A tyrosine near the end of the target's final helix lies among phenylalanine, leucine and isoleucine side chains, forming a greasy strip that also offers a hydroxyl group. Beside the strip are lysines and a second patch of mixed hydrophobic and acidic residues. The target is a PssE/Cps14G family polysaccharide biosynthesis glycosyltransferase from Bacteroidota, and the binder was a helical minibinder of 80 residues. All structures and binding changes described here came from computational prediction, and none was observed in an experiment.

Target sequence: MILVLLGTFPTQFERPLVAIDSLCREGIIREKVIVQNGFTEFPSQYLSYKPFLPVEELDQLYKEARIIISHAGSGSLLKGLKMGKKIIAIPRMPKYGEVVDEHQMEILSEFEKENYLLGWRESDDLKELLLRINKFEPQPFVSKKQNIIDFLDSYINAL

Starting binder sequence: NKELQKELEKLMEEAKELSKSEDKTAKDFYKQLMSGKMQKQIEIYKGDPEFYKKIIRKLKIVNKKLKKKIKKLKKEKANQ

In silico complex, binder last:
């Protein structure tokens, strides 16, 4: 099963759905596609929409997913990375009215740099990404939380 | 999460005000806190509310200690 996560932002984010629907119609994607679409509306015969999910139901979908296609929200990405999931991340972008700032592109850049996931940027083709993700061996996720704690503790301890 | 973000922003503004003092530690702390690297790391963990609460707790401690230090230095200068 492919799990698609658009997040719960009130703005539309149909760009990934257009591409996914097209590949389903072409017979390239033949497995079940479950979409957490939030407020995004995009008619499709192939996509199973679940706008808002209870945590337990979402956790089960994460466990069952073969591939996760997700907006570049840190919560959604961190959850999948901690579970060792294969992730394709597409950032919401200001130029499309999907968000107001560059935050998701910055998150994507940091996680790509660590080889945790594959980025889906404007120049990328989803069919090619789906072929690459099958062979992709993500680096094990290593939390950098301790760097932040060490920084704050260095001042707590010195003062 | 909006409430945690507001609280963190308030504490960062407090650190900014403390950095306007003559105290080098307050200036150095704010400079590192607002570095692009540190801000990016903090922002990545925005989706982890328990970790954000931990950052907030520790930042409150740093700000409180800096306030005490700056007050003490003002008293020592006034006594000279």
């Amino acid at each position: 099963m492919i799990l698609v996560l658009l997040g719960t932002f009130p703005t539309q984010f149909e760009r990934p759905l257009v591409a996914i629907d097209s590949l389903c119609r072409e017979g390239i994607i033949r497995e079940k596609v479950i979409v957490q679409n939030g407020f995004t509306e995009f008619p499709s015969q192939y996509l199973s929409y679940k706008p808002f999910l209870p945590v337990e139901e979402l956790d089960q979908l994460y466990k069952e997913a073969r591939i996760i296609i997700s907006h570049a929200g840190s919560g959604s990405l961190l959850k999948g990375l901690k579970m060792g999931k294969k992730i394709i991340a597409i950032p919401r972008m200001p130029k499309y009215g999907e968000v107001v700032d560059e935050h998701q592109m910055e998150i994507l850049s940091e996680f790509e740099k660590e080889n945790y996931l594959l980025g889906w940027r404007e120049s990328d083709d989803l069919k090619e990404l789906l072929l690459r993700i099958n062979k992709f061996e993500p680096q094990p996720f290593v939390s950098k939380k301790q760097n932040i704690i060490d920084f704050l503790d260095s001042y707590i301890n010195a003062l | 999460n909006k409430e945690l973000q507001k609280e963190l922003e308030k504490l960062m503004e407090e650190a900014k005000e403390l950095s306007k003092s003559e105290d080098k530690t307050a200036k150095d702390f704010y400079k590192q806190l607002m570095s692009g690297k540190m801000q990016k790391q903090i922002e990545i963990y925005k989706g982890d509310p328990e970790f954000y609460k931990k950052i907030i707790r520790k930042l409150k401690i740093v700000n409180k200690k800096l306030k005490k230090k700056i007050k003490k230095l003002k008293k020592e200068k006034a006594n000279q």

At the start, the binder's helices 2 and 4 lay along the target's strip from I148 to L159, while helix 3 reached toward target S74, E110 and F111. Every edit below was made in the binder.

## Trial 1: Positions 29 and 41

F29→W + Q41→V left predicted affinity about the same. Tryptophan met the same target residues as phenylalanine, F151, L152 and Y155, and valine kept glutamine's contact with target I148. The larger ring found no new partner, and the starting design remained the running best.

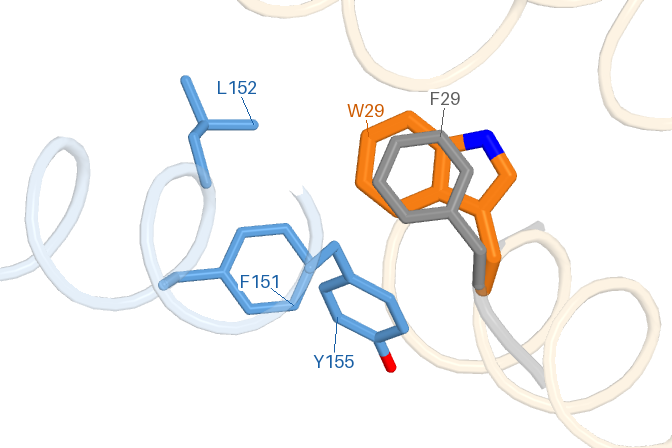
F29→W beside target F151, L152 and Y155, with the old side chain gray, the new one orange and target residues blue. Dashes in these pictures mark polar contacts in a single prediction; the text follows the consensus of the predictions, so the two can differ.

## Trial 2: Positions 32 and 44

With Q32→R + I44→L, computed binding hardly moved. Arginine preserved glutamine's packing on target F151 and hydrogen bond to Y155. Leucine still touched target F111 but gave up E110 and a backbone hydrogen bond to S74. Neither edit was kept.

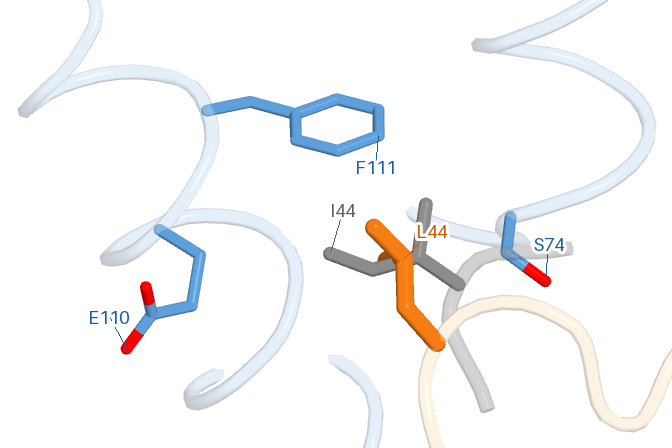
I44→L with target S74, E110 and F111.

## Trial 3: Positions 46 and 54

K46→F + K54→Q ranked level with the running best and was dropped. Loop position 46 only grazed target S74 with either side chain, so the ring had little to bury. On helix 4, glutamine rested against target I149 as lysine had.

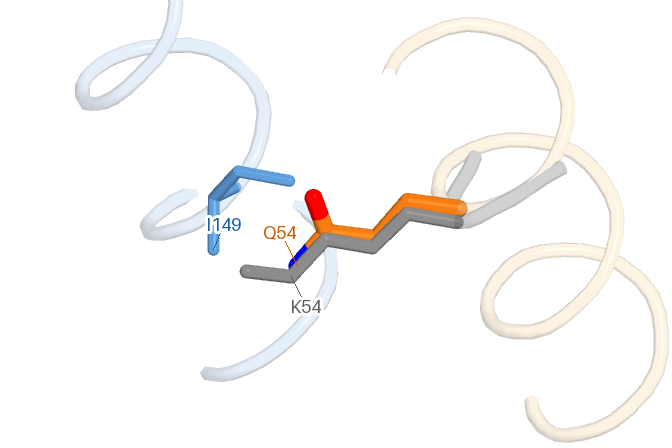
K54→Q next to target I149.

## Trial 4: Positions 32 and 41

Q32→I + Q41→H made no real difference to the modelled interaction. Isoleucine stayed against target F151 but could not hydrogen-bond to Y155, while histidine added target K144 to the contact with I148. The bond was either dispensable or offset, and the pair was set aside.

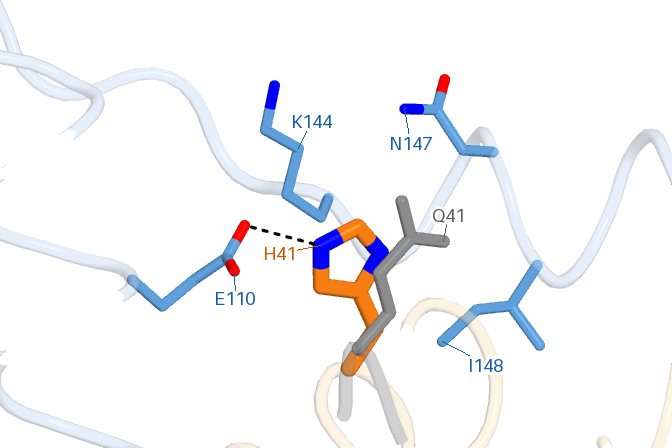
Q41→H among target E110, K144, N147 and I148.

## Trial 5: Positions 28, 40, 54 and 62

D28→E + K40→E + K54→I + V62→L was predicted to bind about as well as before and was not retained. Position 28 still only brushed target Y155, and I54 kept the contact with target I149. Leucine extended position 62 to target L152, but E40 put a negative charge near target E110, so a gain and a penalty may have cancelled.

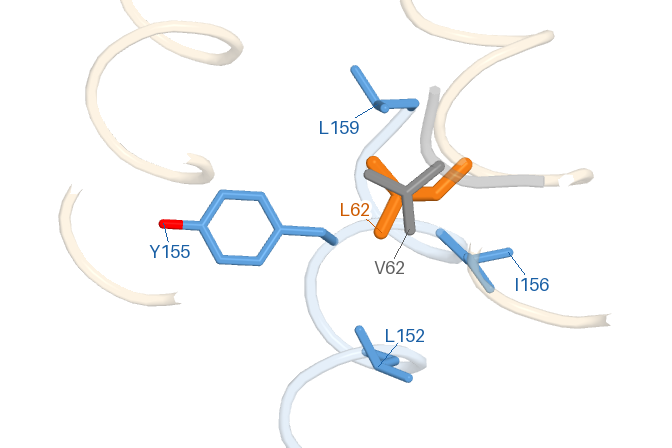
V62→L facing target L152, Y155, I156 and L159.

## Trial 6: Positions 28 and 43

After D28→N + E43→K, predicted affinity was essentially unchanged. Position 28 remained peripheral. On helix 3, lysine exchanged glutamate's hydrogen bond to target H103 for a salt bridge with E106, apparently an even trade. The starting design stayed in place.

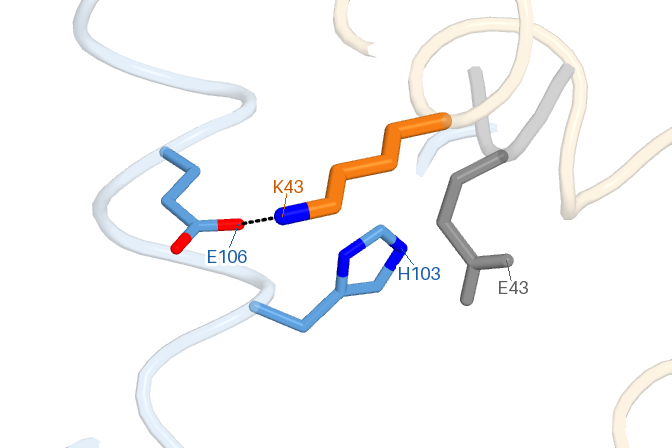
E43→K near target H103 and E106.

## Trial 7: Positions 40 and 51

K40→R + F51→W ranked higher and became the running best. Where lysine had scarcely reached target E110, arginine formed a salt bridge with it and packed against E106. On helix 4, tryptophan kept phenylalanine's contacts with target K145, I148 and I149 and added a hydrogen bond to the K145 backbone, which its ring NH makes possible. This trial could not apportion the gain between the edits.

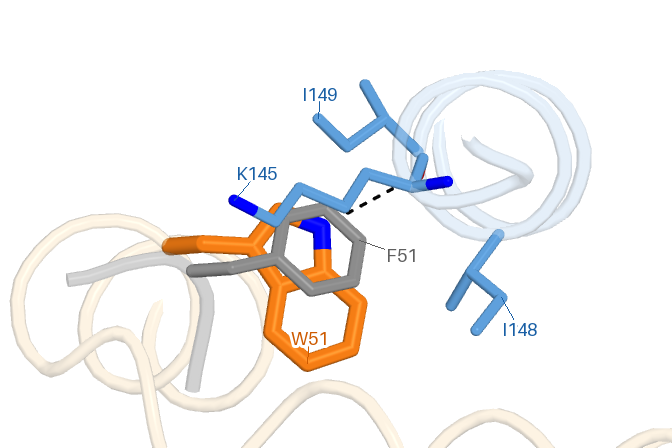
F51→W against target K145, I148 and I149.

## Trial 8: Position 62

V62→L, now on its own, left computed binding where it was. Both side chains lay against target Y155 and I156, so the extra carbon seemed to add little. Valine was retained.

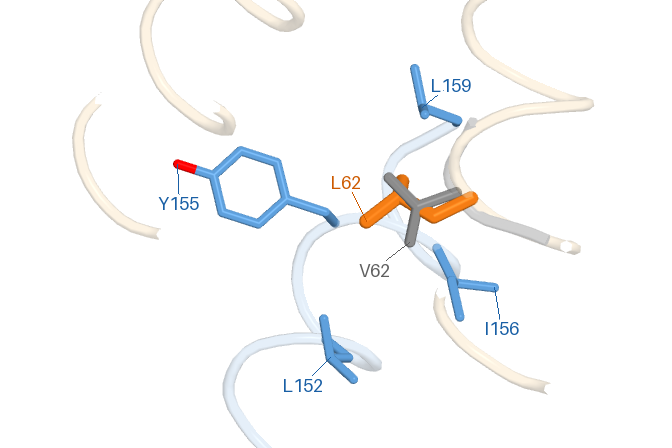
V62→L alongside target L152, Y155, I156 and L159.

## Trial 9: Position 44

The modelled interaction got weaker with I44→F. The ring still touched target L78 and F111, but lost E110 and replaced the backbone hydrogen bond to S74 with simple packing. Binder Y45 also slipped off target L78, suggesting that the ring fitted poorly among its present neighbours. Isoleucine stayed.

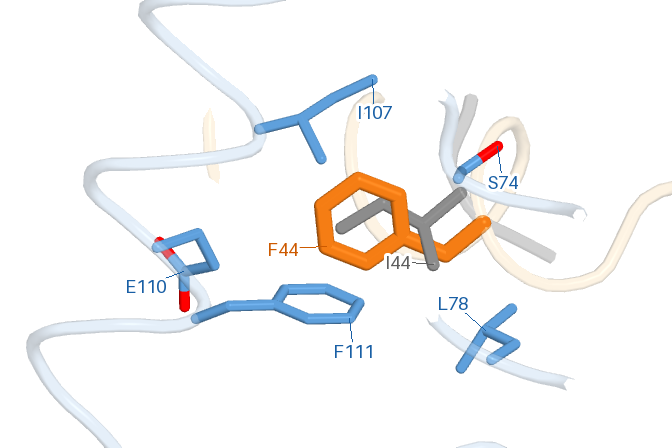
I44→F amid target S74, L78, I107, E110 and F111.

## Trial 10: Position 29

F29→Y ranked about the same and was not adopted. Tyrosine covered target F151, L152 and Y155 without gaining a hydrogen bond. Together with trial 1, this suggested that the patch accepted different aromatic rings about equally.

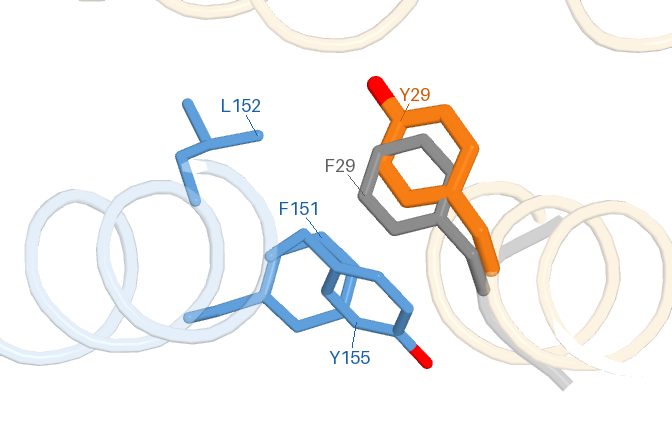
F29→Y beside target F151, L152 and Y155.

## Trial 11: Position 41

Q41→N was predicted to bind better and was carried forward. The shorter amide withdrew from target I148 and only skimmed K144 and N147. Meanwhile binder I42 settled onto target I148, and binder K37 no longer sat near the like charge of target K144. Asparagine's own contacts did not explain the gain, which may have come from these neighbouring shifts.

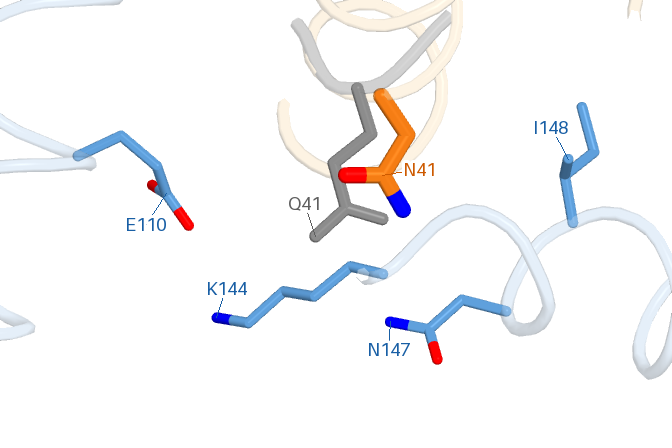
Q41→N among target E110, K144, N147 and I148.

## Trial 12: Positions 44, 55, 66 and 69

I44→A + I55→K + L66→W + K69→A ranked far lower and was discarded. The variant could not be placed reliably on the target, so its contacts were unknown. Previously, I44 had packed against target S74, L78 and F111, and I55 against I148, I149 and L152, while L66 and, faintly, K69 met L159. Shrinking one hydrophobic side chain and charging another were plausible causes, though neither was isolated.

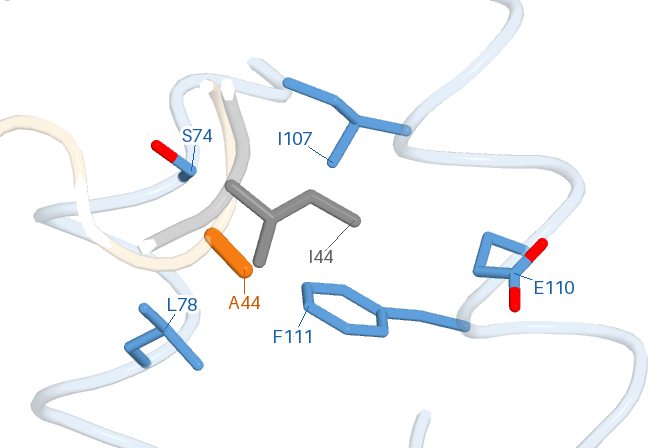
I44→A, laid onto the earlier design's pose, with target S74, L78, I107, E110 and F111.

## Trial 13: Positions 28, 29, 51 and 62

Predicted affinity was far lower for D28→V + F29→Q + W51→A + V62→Y, and no trustworthy binding arrangement emerged. The edits removed the rings covering target F151, L152 and Y155 and target K145 and I148. They also put a bulky tyrosine where valine had met target Y155 and I156, and altered peripheral position 28. The lost aromatic packing may have mattered most, but that was untested. The running best stood.

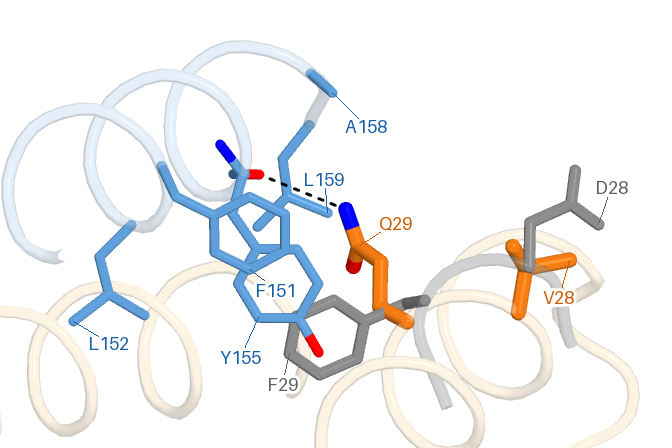
F29→Q + D28→V near target F151, L152, Y155, A158 and L159.

## Trial 14: Position 44

Computed binding went down with I44→Y, and the edit was dropped. Tyrosine kept target F111 and reached I107 and E110, but left S74 and L78 and made no hydrogen bond to the target. As with phenylalanine, the ring seemed poorly seated in these surroundings.

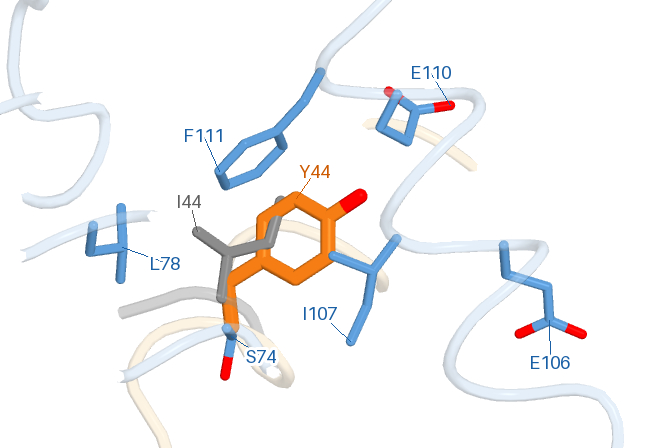
I44→Y amid target S74, L78, E106, I107, E110 and F111.

## Trial 15: Position 51

The reversal W51→F was predicted to bind worse. Phenylalanine packed on target K145 and I148 and even regained I149, but could not hydrogen-bond to the K145 backbone. This single edit showed that tryptophan contributed in its own right, probably through that bond, and W51 was kept.

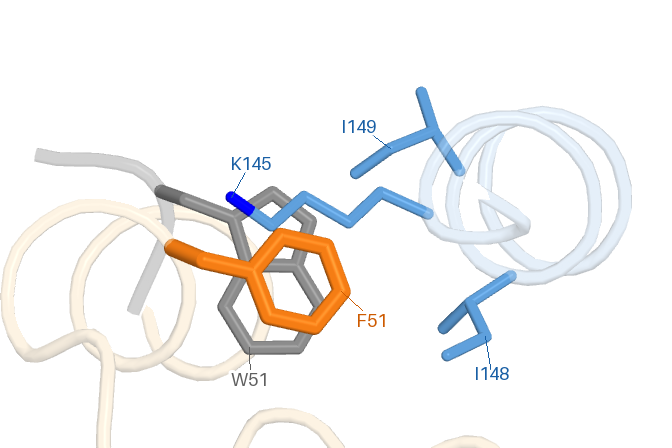
W51→F against target K145, I148 and I149.

## Trial 16: Positions 41, 44, 45 and 55

N41→Q + I44→Y + Y45→D + I55→L ranked higher, and all four were adopted. This time Y44 packed against target S74, L78, E110 and F111 and hydrogen-bonded to E110. Aspartate at 45 gave up tyrosine's contacts with target L78 and K144, stayed against K145 and hydrogen-bonded to S143. Q41 returned to target I148, L55 only lightly touched the strip, and binder R40 gained a salt bridge to target E106.

Since Y44 alone had ranked lower, its setting evidently mattered. The smaller D45 may have freed room beside target L78 for the ring, although no variant tested that pair separately.

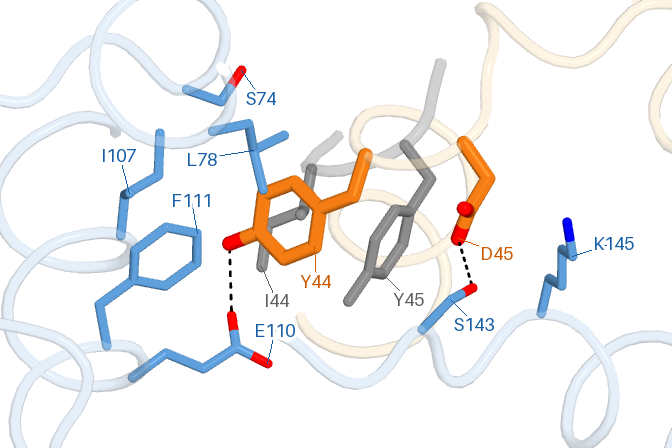
I44→Y + Y45→D with target S74, L78, I107, E110, F111, S143 and K145.

## The final design and the target's preferences

The last variant was the overall best. It carried K40→R + I44→Y + Y45→D + F51→W + I55→L, had a confidently modelled interface and was predicted to bind far better than the starting design.

Final binder sequence: NKELQKELEKLMEEAKELSKSEDKTAKDFYKQLMSGKMQRQIEYDKGDPEWYKKLIRKLKIVNKKLKKKIKKLKKEKANQ

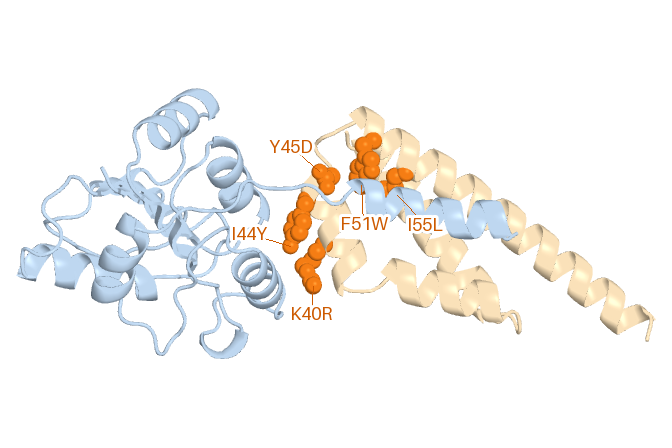
The whole final complex, with the target pale blue, the binder pale orange and side chains that differ from the start as orange spheres.

The predictions favored hydrophobic cover along the target's final helix: an aromatic ring at binder position 29 over target F151, L152 and Y155, and valine or leucine at 62 against Y155 and I156. Binder M38, K58 and L66 also lined this strip but were never tested singly. The clearest preference was for tryptophan at 51, which combined packing with a hydrogen bond to the target's K145 backbone.

Around the strip, the best design matched the target's polar groups, with arginine at 40 facing target E106 and E110, and aspartate at 45 beside target S143 and K145. Position 44 suited an aliphatic side chain while Y45 remained, and tyrosine there was favored only alongside the edits at 41, 45 and 55. The predictions argued against placing a ring at 44 on its own, and against combinations that stripped hydrophobic side chains from 29 and 51 or from 44 and 55.